# Reading an antibody interface on a Prevotellaceae demethylase

A tyrosine stands out from a helix of our target, a demethylase from Prevotellaceae, with acidic residues on one side and lysines on the other. Both chains of the starting antibody Fv lean against it.

Target: METVENEKGFRVLKIDRTELLSKTARFGAVGVCDRCGHTPHTGYYVAVLNYWLCPACFRNWYQDAEHYEEDLAYEEKKYRSYRKLFTSADQEEQE

Starting Fv: VH: EVQLVESGGGLVQPGGSLRLSCAASGFTLDHNRTHWVRQAPGKGLEWVGWINEFIGKTDYADSVKGRFTISADTSKNTAYLQMNSLRAEDTAVYYCAREYQAREYWGQGTLVTVSS VL: DIQMTQSPSSLSASVGDRVTITCRASQDINDFLAWYQQKPGKAPKLLIYSADILRSGVPSRFSGSGSGTDFTLTISSLQPEDFATYYCQQAFGGSWTFGQGTKVEIK

Structure prediction before any mutation:
């Protein structure tokens, strides 16, 4: 899982399908793009949407997306909660 | 400015059918879901169902499952509620609500009256 | 199937009062809870989402708290325009369930 820097300042994580399934399948994740339903090898979690998107759907959304100040609190809350799913699993494994 | 307008409400006999529309206007939206919510006279809010407009996935409340169908035409930026086998208990104001990023928009509602 | 139980069903209060409305979910819904205000003849108005995030343009006298199964809407100093019906709503798992509503009336 890697942070994706972008000029619009959205909180985005690049997550391969294999890692997504290994960490979140027990919470009902099926590893499909939340917009088009395809099963990409690589996808992007977009916190302001609370979606994991394939590269094409991420690009299409990003092209016209605006980063509103009203959305920042929701985005940050979802971003931190989502990252905890991966961090908690790693900590349990290392103990 | 984003605006939602429901239409298609009216008087219909029990057992009849009616189709409601929820048209978005203003500019193109990137939607998560469109929901239908109803409110019987003097009663609370009741969720009817939703559609993910991009993949066509739907879900429904048990009270309407098998009788109501939600669909969308993304080229017209419009969602639909097809209501079949209508009952007196379906009498309500019907609202649509649409998600846009972390925000949510509601229409003004359209009245459906099911009566002999 | 997630049930939402609001308490109380109605209350009477005076301008300036602190008002508290509670909502209980039948299962853990994390923070997937919203609060709505509705006045007669109008569509519901979103006040709070994700349990504690205030919608833009909503007065700061409104606040939300809770997670899991127990949630609270608080109005710190009731104003004349706050007499309305309030609904909680869960959004866990994509379906919605509303509480039965709480009518706030002038004393």
């Amino acid at each position: 899982m890697e942070t994706v820097e972008n000029e619009k300042g959205f909180r985005v994580l690049k997550i391969d399908r294999t890692e997504l399934l290994s960490k979140t399948a027990r919470f009902g994740a099926v590893g499909v793009c939340d917009r088009c339903g395809h099963t990409p090898h690589t996808g992007y979690y977009v916190a302001v949407l609370n979606y994991w998107l394939c590269p094409a759907c991420f690009r299409n959304w990003y092209q016209d997306a605006e980063h509103y100040e009203e959305d920042l609190a929701y985005e940050e809350k979802k971003y931190r909660s989502y990252r905890k799913l991966f961090t908690s699993a790693d900590q349990e494994e290392q103990e | 400015e984003v605006q939602l307008v429901e239409s298609g409400g009216g008087l219909v006999q029990p057992g009849g059918s009616l189709r409601l529309s929820c048209a978005a206007s203003g500019f193109t939206l990137d939607h998560n879901r469109t929901h239908w919510v109803r409110q019987a006279p003097g009663k609370g809010l009741e969720w009817v169902g939703w559609i993910n407009e991009f993949i066509g996935k739907t879900d429904y409340a048990d009270s309407v499952k098998g009788r109501f169908t939600i669909s969308a035409d993304t080229s017209k930026n419009t969602a639909y509620l097809q209501m079949n086998s209508l009952r007196a208990e379906d009498t309500a104001v019907y609202y649509c609500a649409r998600e846009y990023q972390a925000r949510e928009y509601w229409g003004q509602g359209t009245l459906v009256t099911v009566s002999s | 199937d997630i049930q939402m139980t609001q308490s109380p069903s109605s209350l009477s209060a005076s301008v300036g009062d602190r008002v508290t409305i509670t909502c209980r979910a039948s299962q853990d819904i994390n923070d997937f809870l919203a609060w709505y205000q509705q006045k007669p003849g109008k569509a519901p108005k979103l006040l709070i989402y994700s349990a504690d995030i205030l919608r833009s343009g909503v007065p700061s006298r409104f606040s939300g708290s809770g997670s899991g199964t127990d949630f609270t809407l608080t109005i710190s100093s009731l104003q004349p325009e706050d007499f309305a019906t309030y609904y909680c709503q869960q959004a866990f798992g994509g379906s919605w369930t509303f509480g039965q509503g709480t009518k706030v009336e002038i004393k």

That tyrosine is Y74. Target residues carry no prefix, while H: and L: mark the binder's heavy and light chains, each numbered sequentially. All structures and binding effects here are computed predictions, not laboratory measurements.

## Mutant 1

Q: What is the predicted binding consequence of H:D30R?

A: Improvement. This CDR-H1 position gives up a salt bridge to R35 and contacts with W61, pairing with D64 instead. The exchange apparently outweighs having a like charge near R35. This becomes the parent sequence.

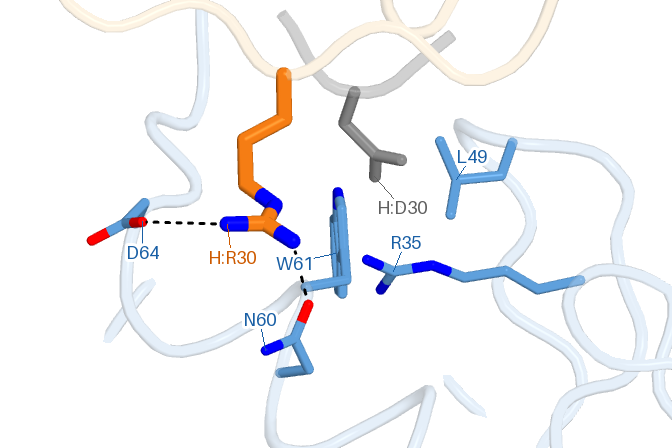
H:D30R near R35, W61 and D64, with the old side chain gray, the new one orange and target residues blue. Here and below, any dashes link polar atoms that lie close in one sampled model; the text follows the consensus of the predictions, so the two can differ.

## Mutant 2

Q: Is predicted binding lower or higher after H:A102V + L:S50E?

A: Much lower. In the parent sequence both small residues rest against Y74, and L:S50 hydrogen-bonds to K77. The mutant cannot be placed reliably. Crowding is plausible, but either mutation could be responsible.

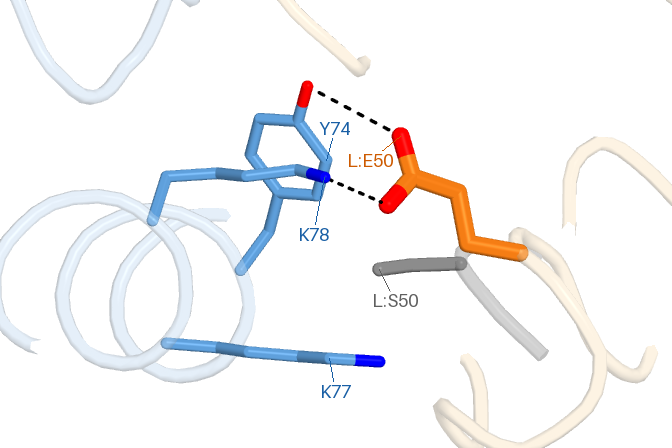
L:S50E beside Y74, K77 and K78.

## Mutant 3

Q: How does H:R33F compare with the parent sequence in modelled affinity?

A: It falls far short. H:R33 only grazes Y51, so its contacts do not explain why phenylalanine leaves the Fv without a convincing pose.

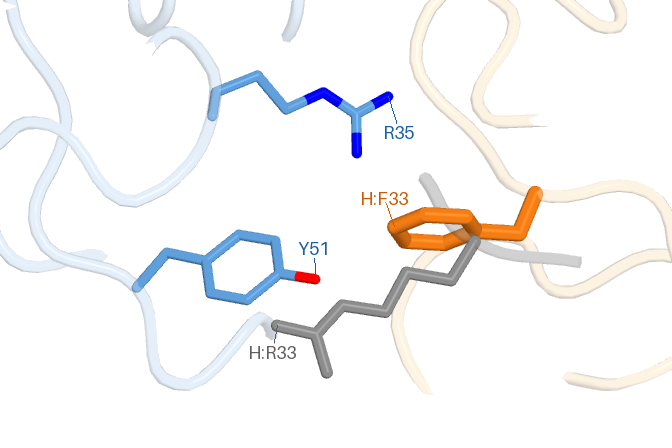
H:R33F with R35 and Y51.

## Mutant 4

Q: A quick check on H:F54T + H:Y100L + L:D31I: predicted gain, loss or wash?

A: A large loss. The mutations remove the rings lying against R35 and Y68, along with the carboxylate bridging K77 and K78. No dependable pose emerges, and the individual costs cannot be separated.

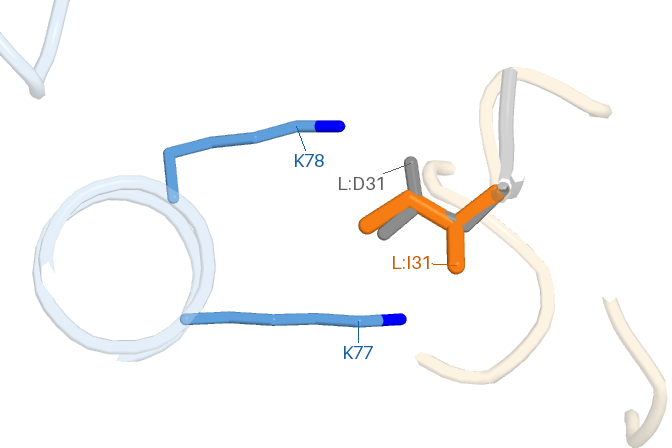
L:D31I near K77 and K78, superimposed on the parent's pose.

## Mutant 5

Q: Is H:R103Y expected to weaken binding?

A: Yes, greatly. This CDR-H3 arginine lies against Y68 and forms salt bridges with E70 and D71. The mutant's placement is uncertain, probably because neutral tyrosine cannot complement that acidic patch.

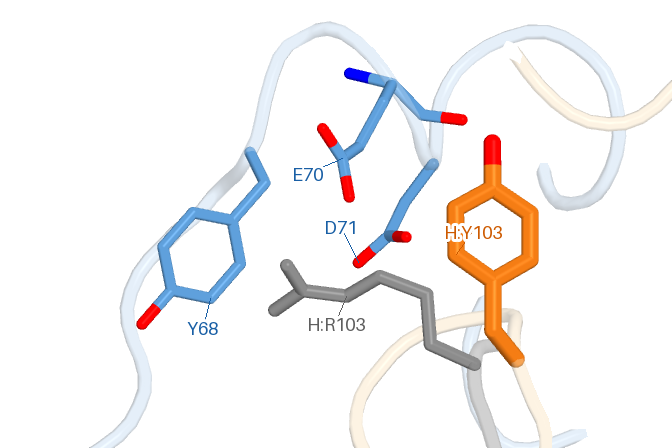
H:R103Y near Y68, E70 and D71, superimposed on the parent's pose.

## Mutant 6

Q: Does L:S50W gain or lose predicted affinity?

A: It loses a great deal. The CDR-L2 serine fits against Y74 while hydrogen-bonding to K77. Tryptophan yields no trustworthy pose, which suggests too little room for its rings.

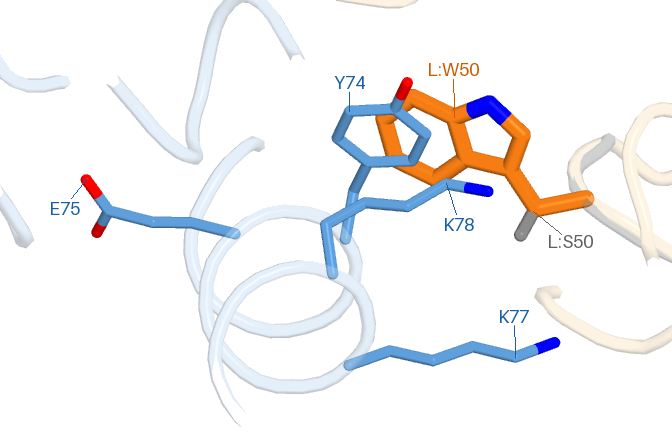
L:S50W among Y74, K77 and K78, superimposed on the parent's pose.

## Mutant 7

Q: Briefly, what does the model predict for binding with L:S50L?

A: A steep decline. Leucine is smaller than tryptophan, yet the complex is again poorly defined. Serine's compactness, its hydroxyl or both seem to matter beside Y74 and K77.

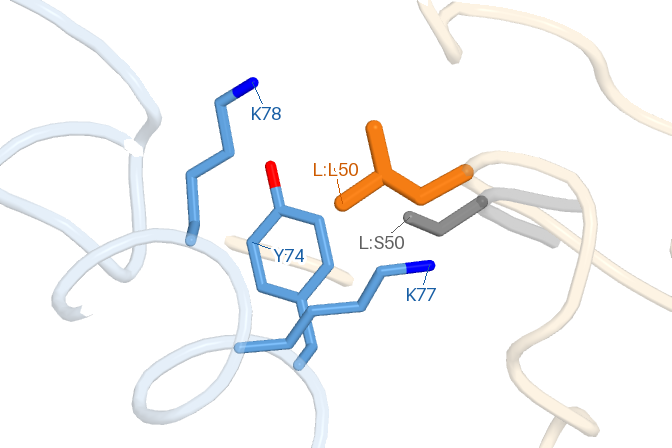
L:S50L beside Y74, K77 and K78.

## Mutant 8

Q: After L:F32Y, is computed affinity lower or higher?

A: Higher. The CDR-L1 phenylalanine merely brushes N50 and K78, whereas tyrosine hydrogen-bonds to N50. The added hydroxyl likely gives an already well-placed ring a polar partner. The mutation joins the parent sequence.

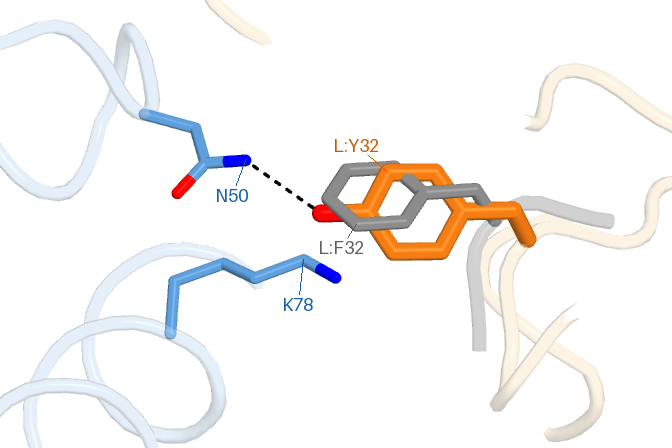
L:F32Y with N50 and K78.

## Mutant 9

Q: How does H:H31T + H:I55N + L:Y49K measure up in predicted affinity?

A: It outperforms the parent sequence. In CDR-H2, H:N55 keeps isoleucine's contact with C36 and adds a hydrogen bond to the R35 backbone. Framework residue L:K49 rests on Y74 as the tyrosine does, while H:T31 loses histidine's glancing contacts.

Elsewhere, hydrogen bonds appear from H:N52 to the D34 backbone, from H:Q101 to W61, and between the H:A102 and V48 backbones. D71 loses its bonds to H:Q101 and H:R103, and L:S50 loses one to K77. No single mutation can claim the credit, and all three carry forward.

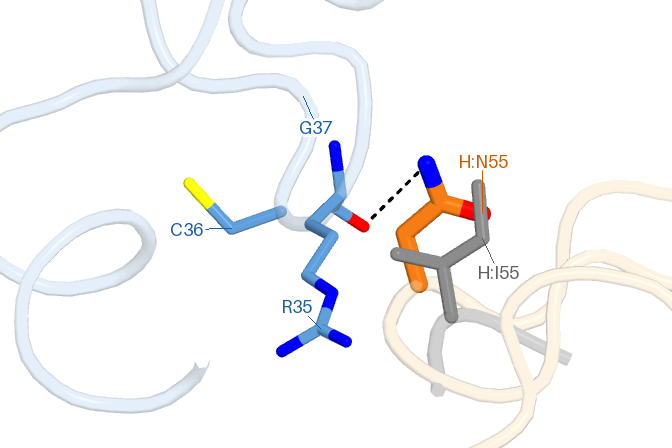
H:I55N alongside R35, C36 and G37.

## Mutant 10

Q: Is H:A102M a gain, loss or wash for modelled binding?

A: A loss. Methionine keeps alanine's contacts with D71 and Y74 and reaches E70, but the backbone hydrogen bond moves from V48 to D71. The H:Q101–W61 bond, H:R103–E70 salt bridge and L:K49–Y74 contact disappear, suggesting that the longer side chain displaces its neighbours.

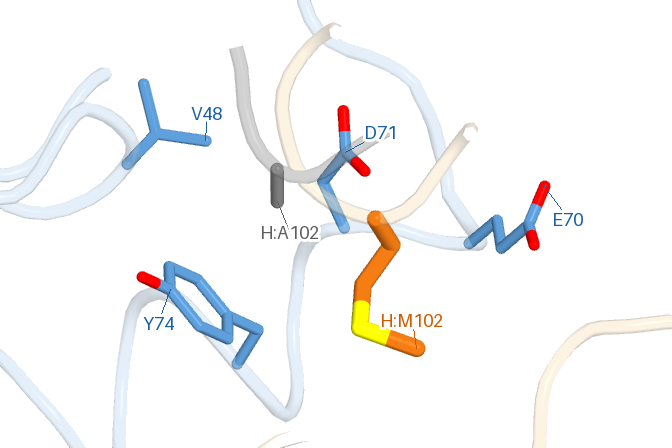
H:A102M among V48, E70, D71 and Y74.

## Mutant 11

Q: Does H:R30I weaken predicted binding?

A: No, it looks essentially unaffected. Isoleucine drops the D64 salt bridge and finds no lasting partner, so that bridge seems dispensable and may not explain mutant 1. The parent sequence keeps arginine.

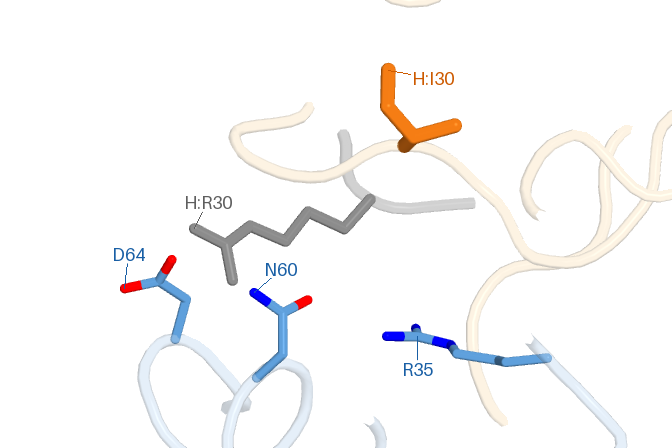
H:R30I near R35, N60 and D64.

## Mutant 12

Q: Should we expect H:N32A + H:R33P + H:E99P to gain or lose affinity?

A: It is predicted to lose affinity. Alanine forfeits H:N32's hydrogen bond to R35 and its packing against Y51, while the prolines replace residues that only skim Y51. H:T31 picks up R35, but the H:Y100–Y68 contact and H:A102–V48 bond vanish. Proline's rigid backbone may reshape the loops, though no mutation is isolated here.

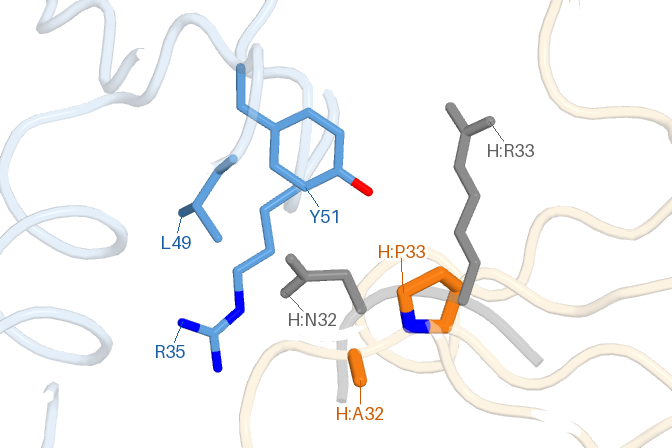
H:N32A + H:R33P with R35, L49 and Y51.

## Mutant 13

Q: In short, what is the computed effect of H:F54I + H:Q101R + L:Y32H on binding?

A: A sharp decline. In the parent sequence, H:Q101 nestles against V48 and L49 and hydrogen-bonds to W61 and the E66 backbone. Arginine may not fit there, but the residues meeting R35 and N50 change too, and there is no reliable pose to settle the cause.

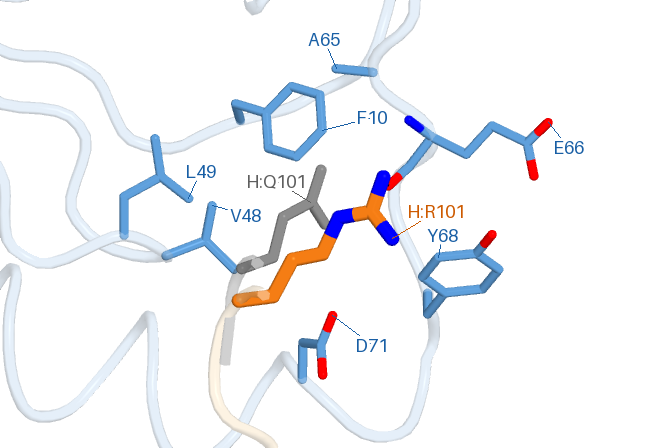
H:Q101R among V48, L49, E66, Y68 and D71.

## Mutant 14

Q: Does L:S50L + L:S56P leave expected binding lower or higher?

A: Lower. Leucine lies against Y74, K77 and K78 but lacks the hydrogen bond that serine now makes to K78. L:P56 retains the contact with E70. New H:Q101–D71 and L:Y32–K78 hydrogen bonds do not appear to compensate, and H:N55 slips off C36. Given mutant 7, leucine is the likelier culprit.

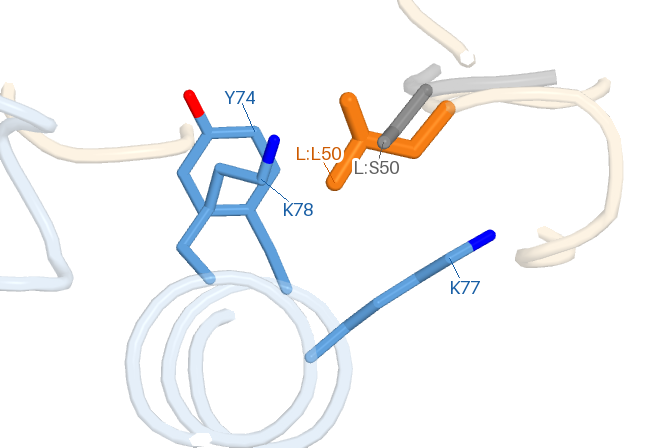
L:S50L with Y74, K77 and K78.

## Mutant 15

Q: Where does H:L29D + H:R30D stand against the parent sequence in predicted affinity?

A: It comes out ahead. H:D30 trades the D64 salt bridge for one with R35, and H:D29 lightly touches W61, where leucine has no steady contact. H:T31 settles against R35 and Y51, and H:F54 against C36, while the H:N32–Y51 contact and H:Q101–W61 bond are lost.

Both mutations carry forward. Since this reverses mutant 1, the preferred residue at H:30 probably depends on its surroundings.

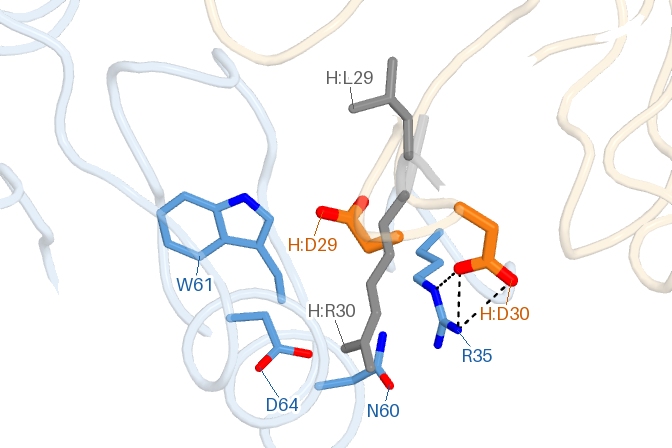
H:L29D + H:R30D near R35, W61 and D64.

## Mutant 16

Q: For H:R33V, is the binding prediction a gain, loss or wash?

A: A heavy loss. Valine skims Y51 just as arginine does, yet the H:D30–R35 salt bridge, H:T31–Y51 contact and H:A102–V48 bond all go. Arginine may support the binding loops indirectly, and it stays.

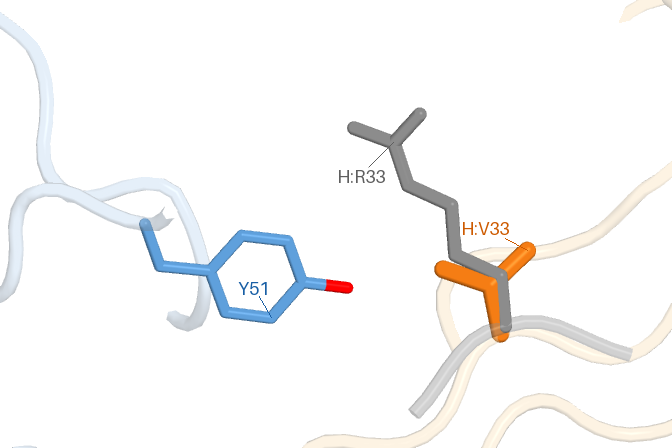
H:R33V beside Y51.

## What this target wants

The best design is mutant 15, predicted to bind far better than the start, with a confidently modelled interface. Its net mutations are H:L29D + H:H31T + H:I55N + L:F32Y + L:Y49K.

Final Fv: VH: EVQLVESGGGLVQPGGSLRLSCAASGFTDDTNRTHWVRQAPGKGLEWVGWINEFNGKTDYADSVKGRFTISADTSKNTAYLQMNSLRAEDTAVYYCAREYQAREYWGQGTLVTVSS VL: DIQMTQSPSSLSASVGDRVTITCRASQDINDYLAWYQQKPGKAPKLLIKSADILRSGVPSRFSGSGSGTDFTLTISSLQPEDFATYYCQQAFGGSWTFGQGTKVEIK

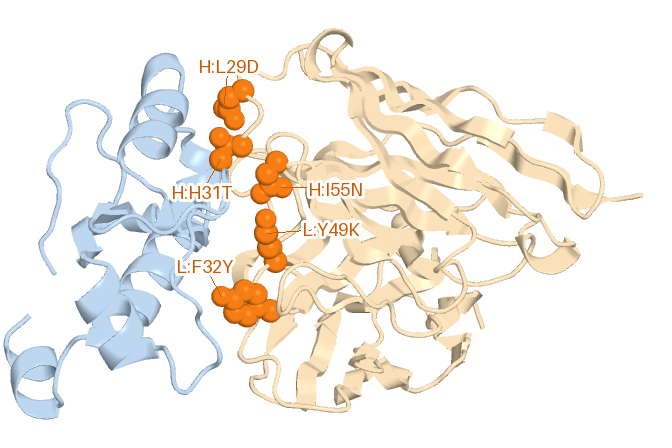
The final complex, with the target pale blue, the binder pale orange and side chains that differ from the start as orange spheres.

Around Y74, the predictions favor small residues: alanine at H:102, whose backbone bonds to V48, and serine at L:50. On either side they favor complementary charges, with H:R103 facing E70 and D71, L:D31 facing K77 and K78, and L:D52 facing K77. Tyrosine at L:32 supplies a hydrogen bond to N50.

At the R35 loop, the favored design combines an acidic H:D30, packing from H:T31 and H:F54, and the amides H:N52 and H:N55 bonding to the target backbone. It also keeps H:Y100 against Y68 and H:Q101 against V48 and L49, though neither is tested alone.

The predictions argue against adding bulk beside Y74, removing the charge at H:103, or replacing H:R33, which seems to matter despite scarcely meeting the target.